The starting design is an antibody Fv, with its heavy chain (HC) and light chain (LC) each numbered sequentially: VH: QVQLQESGPGLVKPSETLSLTCTVSGGSISSDDYTWGWIRQPPGKGLEWIGSIVGLEIPFYNPSLKSRVTISVDTSKNQFSLKMNSMTAADTAVYYCARSKNGNDDDPEDNYGIPFDYWGQGTLVTVSS VL: QSALTQPPSVSGAPGQRVAISCTGSSANIGAGNYVHWYQQLPRTAPKLLIYGASNRASGVPDRFSGSQSGTSASLVITGLQPEDEADYFCQSLDARTDAIVFGTGTKVTVL

It sits against a bacterial RNA-binding S4 domain-containing protein: MNFTIEGEWIELCQLLKACNLCESGGAAKTLIQGGLVLVDGSVEQRRRKKIYPGQTVLCKDICITTK

Backbone model:
Amino acid sequence: MNFTIEGEWIELCQLLKACNLCESGGAAKTLIQGGLVLVDGSVEQRRRKKIYPGQTVLCKDICITTK
Amino acid sequence: QVQLQESGPGLVKPSETLSLTCTVSGGSISSDDYTWGWIRQPPGKGLEWIGSIVGLEIPFYNPSLKSRVTISVDTSKNQFSLKMNSMTAADTAVYYCARSKNGNDDDPEDNYGIPFDYWGQGTLVTVSS
Amino acid sequence: QSALTQPPSVSGAPGQRVAISCTGSSANIGAGNYVHWYQQLPRTAPKLLIYGASNRASGVPDRFSGSQSGTSASLVITGLQPEDEADYFCQSLDARTDAIVFGTGTKVTVL
């Protein structure tokens, strides 16, 4: 799925919520800290990691392409 | 301190559904800071992860078991449960429930994935004709 | 799912050093996923021993240490004691399937 970033970047945990992969910030945090989220093919565990346009986020078979 | 206790039948007939419950005491399951998991161990063999539920919302399952496994949470009873359909003799094992806590928000370098820090004592489930 | 590979058994005399390898792949340990270690005494539940490759869980003696590099991890027990006779399992996450994977297990025998 595609996601348009409104500013220069979005925090990874906010991206997961905005794409409806989870409803709460706590669930988003737990997913990320658990190592269940890939950013550009690598495990990312920092919930406040800045995601820029042109990146790929993978979680639970859902692929998010940012622009 | 947090304690986990498995409960359910010790004997299941082939093709029937296993239903197990893990009761949490000394802490609350209502927090979305945890991952709650089910792990099994056939007698004399190693550990096999069955599935987990992350942040009360997101279930993840072992791909080899996914088609017949459901994990659910009942926060009002401070419990989470495992249902496994179509049981066979190969499913005879000790079944454990377990917990993993989130990393530390104050130090992002302390995020270590999903180490299970609390385990139930285990319950033997035998599948026998 | 693939298991992480461990030697089936290792042994040592009291006071000696033993090491247990945990060999994974680019999909789990090599993808940057941490390795955790569990001790399982006979007929008991596993107990978390090492988490995040090298951090000892509460109450674990400093003679237990862990490390991780590339696609592999290692658990080292120095000053081996009779009570260390147990099964030891490593654990990681498979990044491609999001499956938690355990190692095949290693029996430590104290001679």

All structures here are predicted, and each effect is judged from a model's assessment of the interface, with nothing measured in the lab.

The third HC loop lies along target Q33 and the target loop from Q45 to R47, where HC D105 forms a salt bridge with R47. The second HC loop covers target L31, L36 and K60, and the first reaches target S24 and K29. The third LC loop rests on target G35, L36 and L38.

The first mutant combines HC I58V, P59I and N111D, and predicted affinity decreases. Before the changes, HC I58 lies against target L31 and K60, the HC P59 backbone hydrogen-bonds to K60, and HC N111 bonds to the target Q45 backbone. The model cannot place the mutant reliably, and the loss cannot be assigned to any one change. The starting design remains the running best.

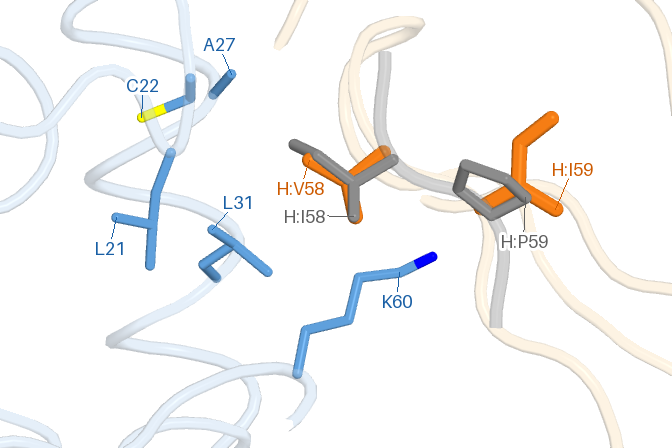
HC I58V and P59I overlaid on the earlier pose near target L31 and K60, with old side chains gray, new ones orange and target residues blue. Here and below, any dashes link polar atoms that lie close in one sampled model; the description keeps to bonds found in a majority of the models.

With LC D98Q, the design is more likely to bind, by the model. The aspartate only touches target L36. Glutamine keeps that contact, reaches target C59, and hydrogen-bonds to the backbone of L36 and K60. A longer, neutral amide probably suits this spot because it can donate hydrogen bonds as well as accept them. The change is carried forward.

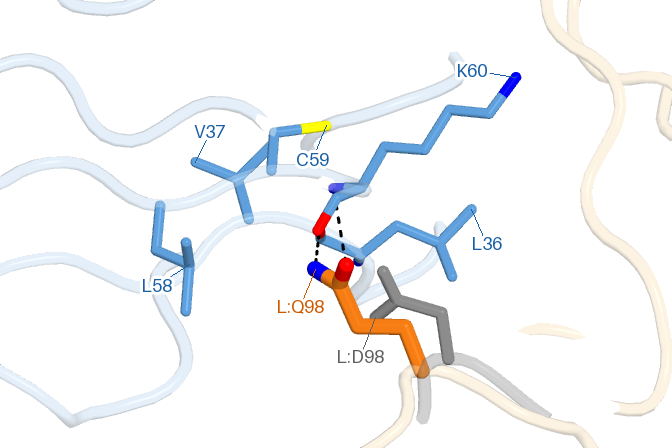
LC D98Q beside target L36, C59 and K60.

HC N111H leaves predicted affinity about the same. Histidine lies against target Q33 and Q45 as asparagine does, but lacks the hydrogen bond to the Q45 backbone. Either that bond matters little at this stage or the ring's packing makes up for it. The running best keeps N111.

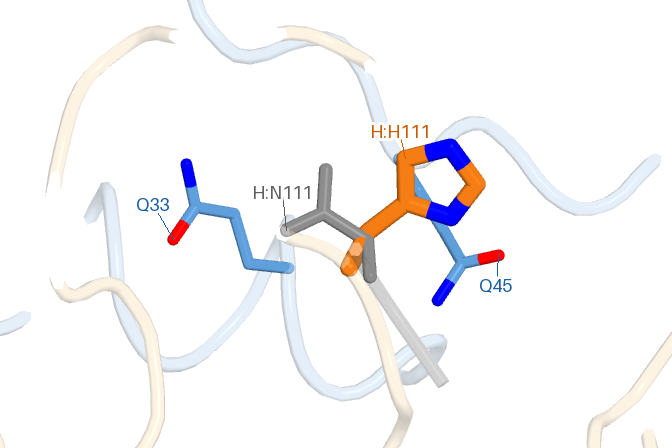
HC N111H with target Q33 and Q45.

The HC D33F mutant is about as likely to bind as the running best, by the model. In the running best, HC D33 only grazes target T30. Phenylalanine meets target G26 and bonds to T30 through its backbone, while neighbouring HC D32 lets go of target S24, G26 and T30. This looks like an even trade, and the change is not kept.

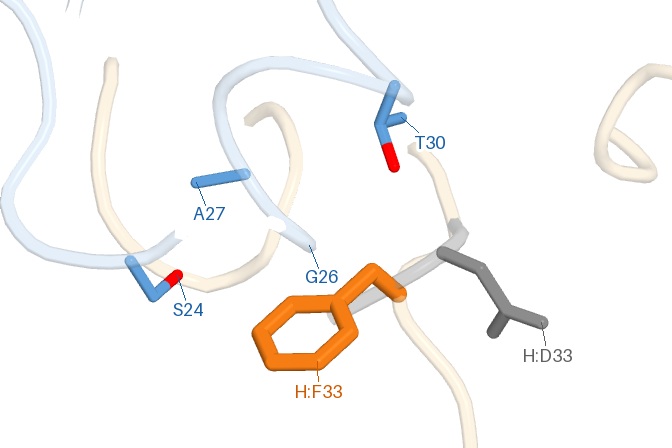
HC D33F near target S24, G26 and T30.

Pairing HC G113K with LC L93G decreases predicted affinity sharply. HC G113 lies close to target Q33, G34 and Q45, and LC L93 rests on target G35 and L36. No dependable pose emerges for the mutant. Lysine may crowd a tight space while glycine removes a hydrophobic contact, but the effects cannot be separated. Both are dropped.

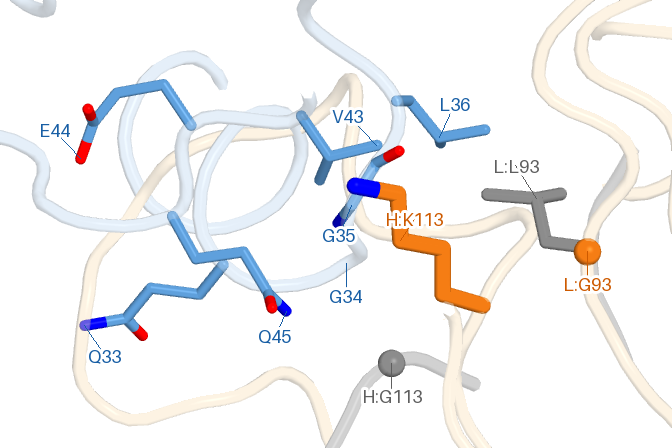
LC L93G and HC G113K overlaid on the earlier pose, near target Q33, G34, L36 and Q45.

HC Y112L makes the design much less likely to bind, by the model. The tyrosine only brushes target Q45, so its contacts do not explain why the mutant's placement becomes uncertain. The aromatic ring may support the shape of the long third HC loop. Y112 stays.

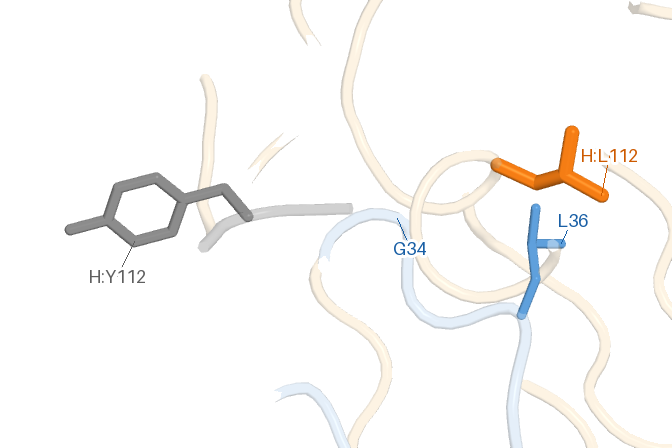
HC Y112L overlaid on the earlier pose, with target G34 and L36.

Next come HC N102L and P108S together, and predicted affinity decreases. HC N102 touches target T30 and Q33 and hydrogen-bonds to the T30 backbone, while HC P108 has no lasting contact. Leucine's side chain cannot make that bond, and serine may loosen the loop, but without a reliable mutant structure both explanations are tentative. Neither change is kept.

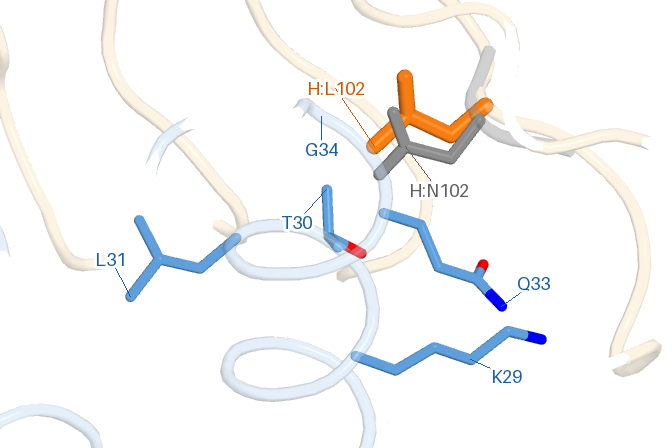
HC N102L beside target T30, Q33 and G34.

Predicted affinity also decreases with HC G113Y alone. Glycine fits close to target Q33, G34 and Q45, and with tyrosine the model no longer settles on a pose. Along with the earlier lysine mutant, this suggests there is little room for a large side chain, or that the loop needs glycine's backbone freedom. The glycine is retained.

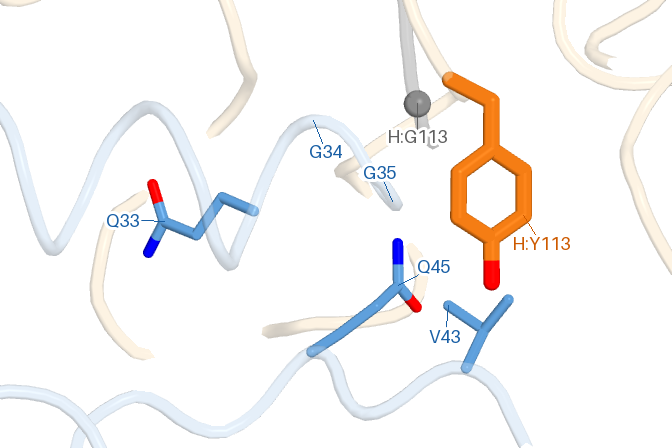
HC G113Y among target Q33, G34 and Q45.

The mutant carrying HC I58H and LC A31F is more likely to bind, by the model. HC I58 touches target C22 in the running best, whereas histidine meets target L31 and hydrogen-bonds to K60. LC A31 scarcely reaches target V43, whereas phenylalanine covers target D40 and G41 and bonds through its backbone to S42. A flat ring can lie well against the exposed backbone around a glycine.

The pose also shifts: HC D32 leaves the target, and the third HC loop gains contacts with target Q33, G34 and R47. Either change could drive the gain, and both enter the running best.

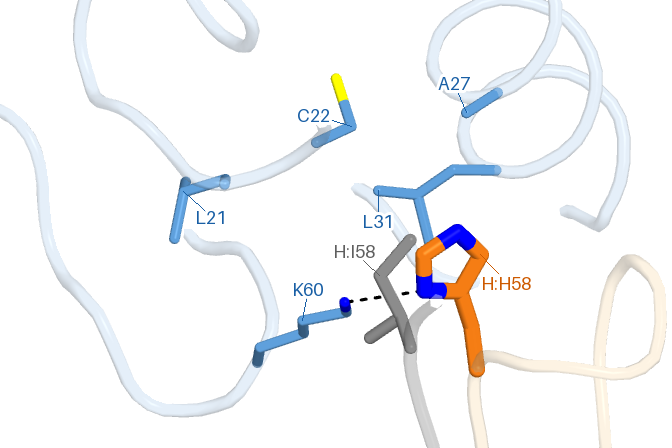
HC I58H with target C22, L31 and K60.

Shortening the side chain with LC L93V decreases predicted affinity. Leucine now spans target L38 and V43, but valine reaches only V43. Elsewhere, HC H58 and F60 lose hold of target K60. Leucine's extra length seems to help seat the antibody on this hydrophobic patch, and it stays.

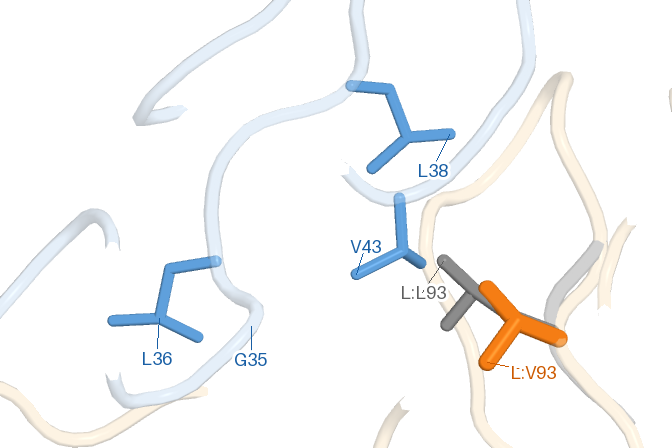
LC L93V near target L38 and V43.

HC G103A increases predicted affinity. The backbone-to-backbone hydrogen bond with target Q33 survives, and alanine adds packing against Q33 and Q45. HC N111 gains a bond to the target Q45 backbone and HC V54 moves from target L31 to L36, although some contact with target K60 and R47 is lost. The methyl group probably fills a small gap and may steady the loop. This mutant becomes the running best.

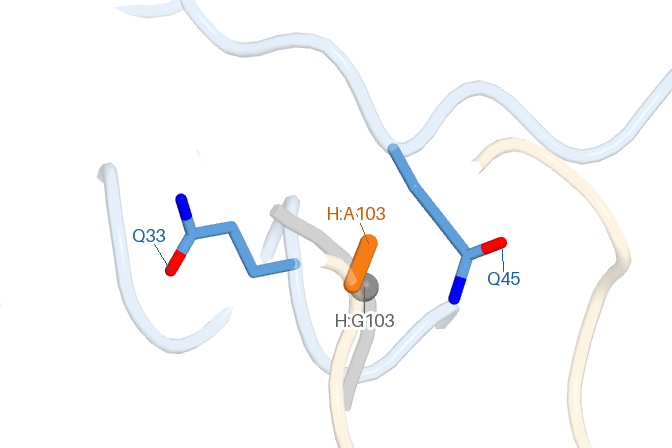
HC G103A beside target Q33 and Q45.

Combining HC H58I, HC F60W and LC Y34N makes the design more likely to bind, by the model. Histidine at HC 58 touches only target L31, while the restored isoleucine spans T30, L31 and L36. Tryptophan rests on target L36 as phenylalanine does, and neither residue at LC 34 makes steady contact. HC E109 gains a salt bridge with target R46, while HC V54 and D105 lose packing on target T30 and R47, respectively. Better hydrophobic cover around L36 may contribute, but no change is isolated. All three are carried forward.

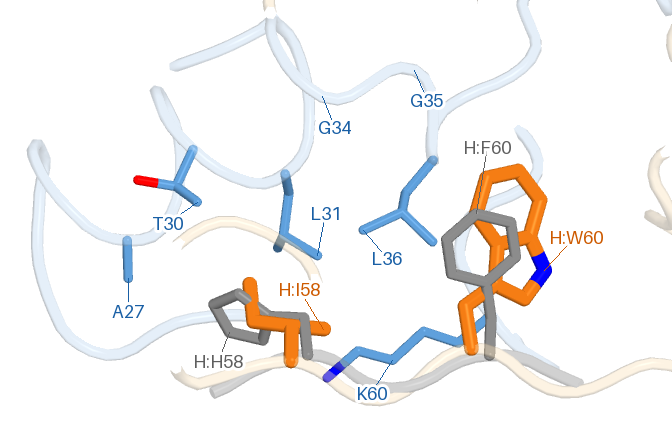
HC H58I and F60W with target T30, L31 and L36.

With HC W60F, N102S and A103G, predicted affinity decreases. Phenylalanine touches target L31 and K60 as well as L36, but serine loses asparagine's contact with target G34, and glycine gives up the Q33 backbone bond and the Q45 packing. The pose shifts, bringing HC D32 back to target S24 and G26 and pulling HC V54 and I58 off L36. The looser fit around Q33 and L36 plausibly outweighs the new contacts. The running best is unchanged.

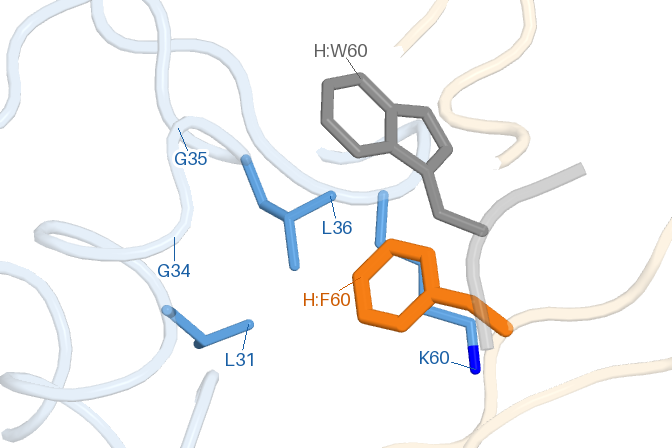
HC W60F near target L31, L36 and K60.

HC A103G plus N111H is far less likely to bind, by the model, and has no trustworthy pose. In the running best, HC A103 bonds to the target Q33 backbone and HC N111 to the Q45 backbone. Histidine is tolerated alongside glycine in an earlier mutant, so the size of this loss suggests that the present pose depends more on these anchors. The pair is discarded.

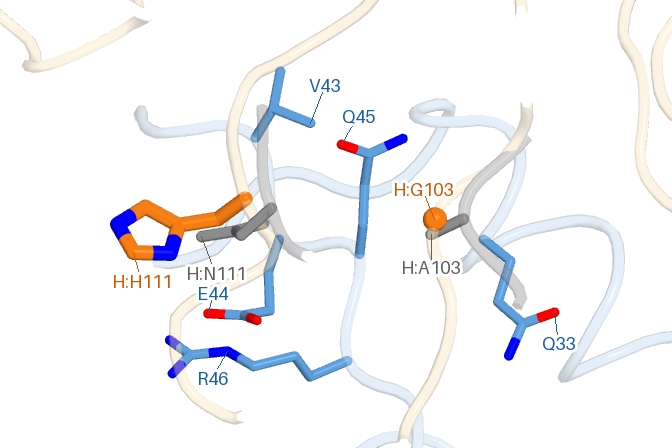
HC N111H and A103G with target Q33, Q45 and R46.

For HC W60F, P108S and N111H together, predicted affinity decreases steeply. Phenylalanine again reaches target L31, L36 and K60, while HC I58 loses target T30 and L36. Serine gives up proline's faint contact with target R46, and histidine lies against Q45 and R46 without asparagine's backbone bond. That missing bond and a looser loop may both matter, though the contacts do not fully explain so large a drop. None of the changes is kept.

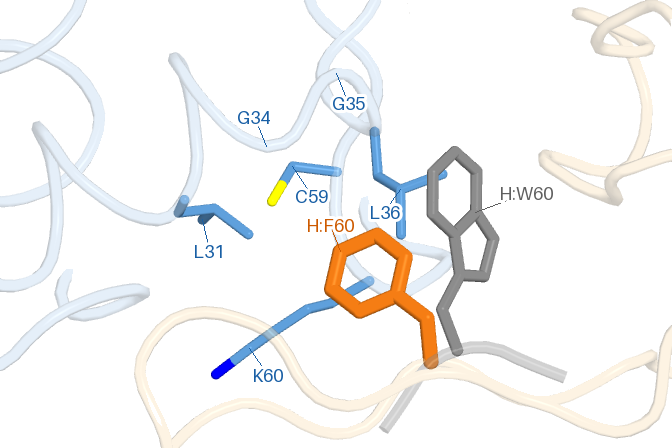
HC W60F beside target L31, G35, L36 and K60.

The best design overall carries HC F60W and G103A with LC A31F, Y34N and D98Q, and HC 58 is back to isoleucine. Its predicted affinity is far above that of the start, and its interface is modelled with confidence: VH: QVQLQESGPGLVKPSETLSLTCTVSGGSISSDDYTWGWIRQPPGKGLEWIGSIVGLEIPWYNPSLKSRVTISVDTSKNQFSLKMNSMTAADTAVYYCARSKNANDDDPEDNYGIPFDYWGQGTLVTVSS VL: QSALTQPPSVSGAPGQRVAISCTGSSANIGFGNNVHWYQQLPRTAPKLLIYGASNRASGVPDRFSGSQSGTSASLVITGLQPEDEADYFCQSLDARTQAIVFGTGTKVTVL

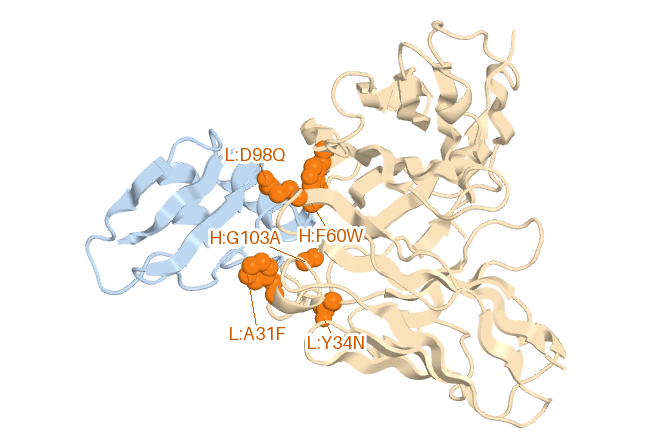
The final complex, with the target pale blue, the binder pale orange and side chains that differ from the start as orange spheres.

The predictions favor a binder whose third HC loop fits closely around target Q33 and Q45. That means a small alanine at HC 103, asparagines at HC 102 and 111, and tyrosine and glycine at HC 112 and 113, whose backbones bond to Q45. Acidic HC D105 and E109 pair with target R47 and R46, respectively, though neither is varied here.

Around this polar centre, the model prefers hydrophobic cover: HC V54, I58 and W60 on target L36, a leucine at LC 93 across target L38 and V43, and an aromatic ring at LC 31 over target D40 and G41. The support for W60 and F31 comes only from combined changes. At LC 98, a neutral glutamine that reaches the target backbone is favored over aspartate.

The predictions argue against bulk at HC 113, leucine in place of HC Y112, a shorter side chain at LC 93, and combinations that give up the hydrogen bonds to the target Q33 and Q45 backbones.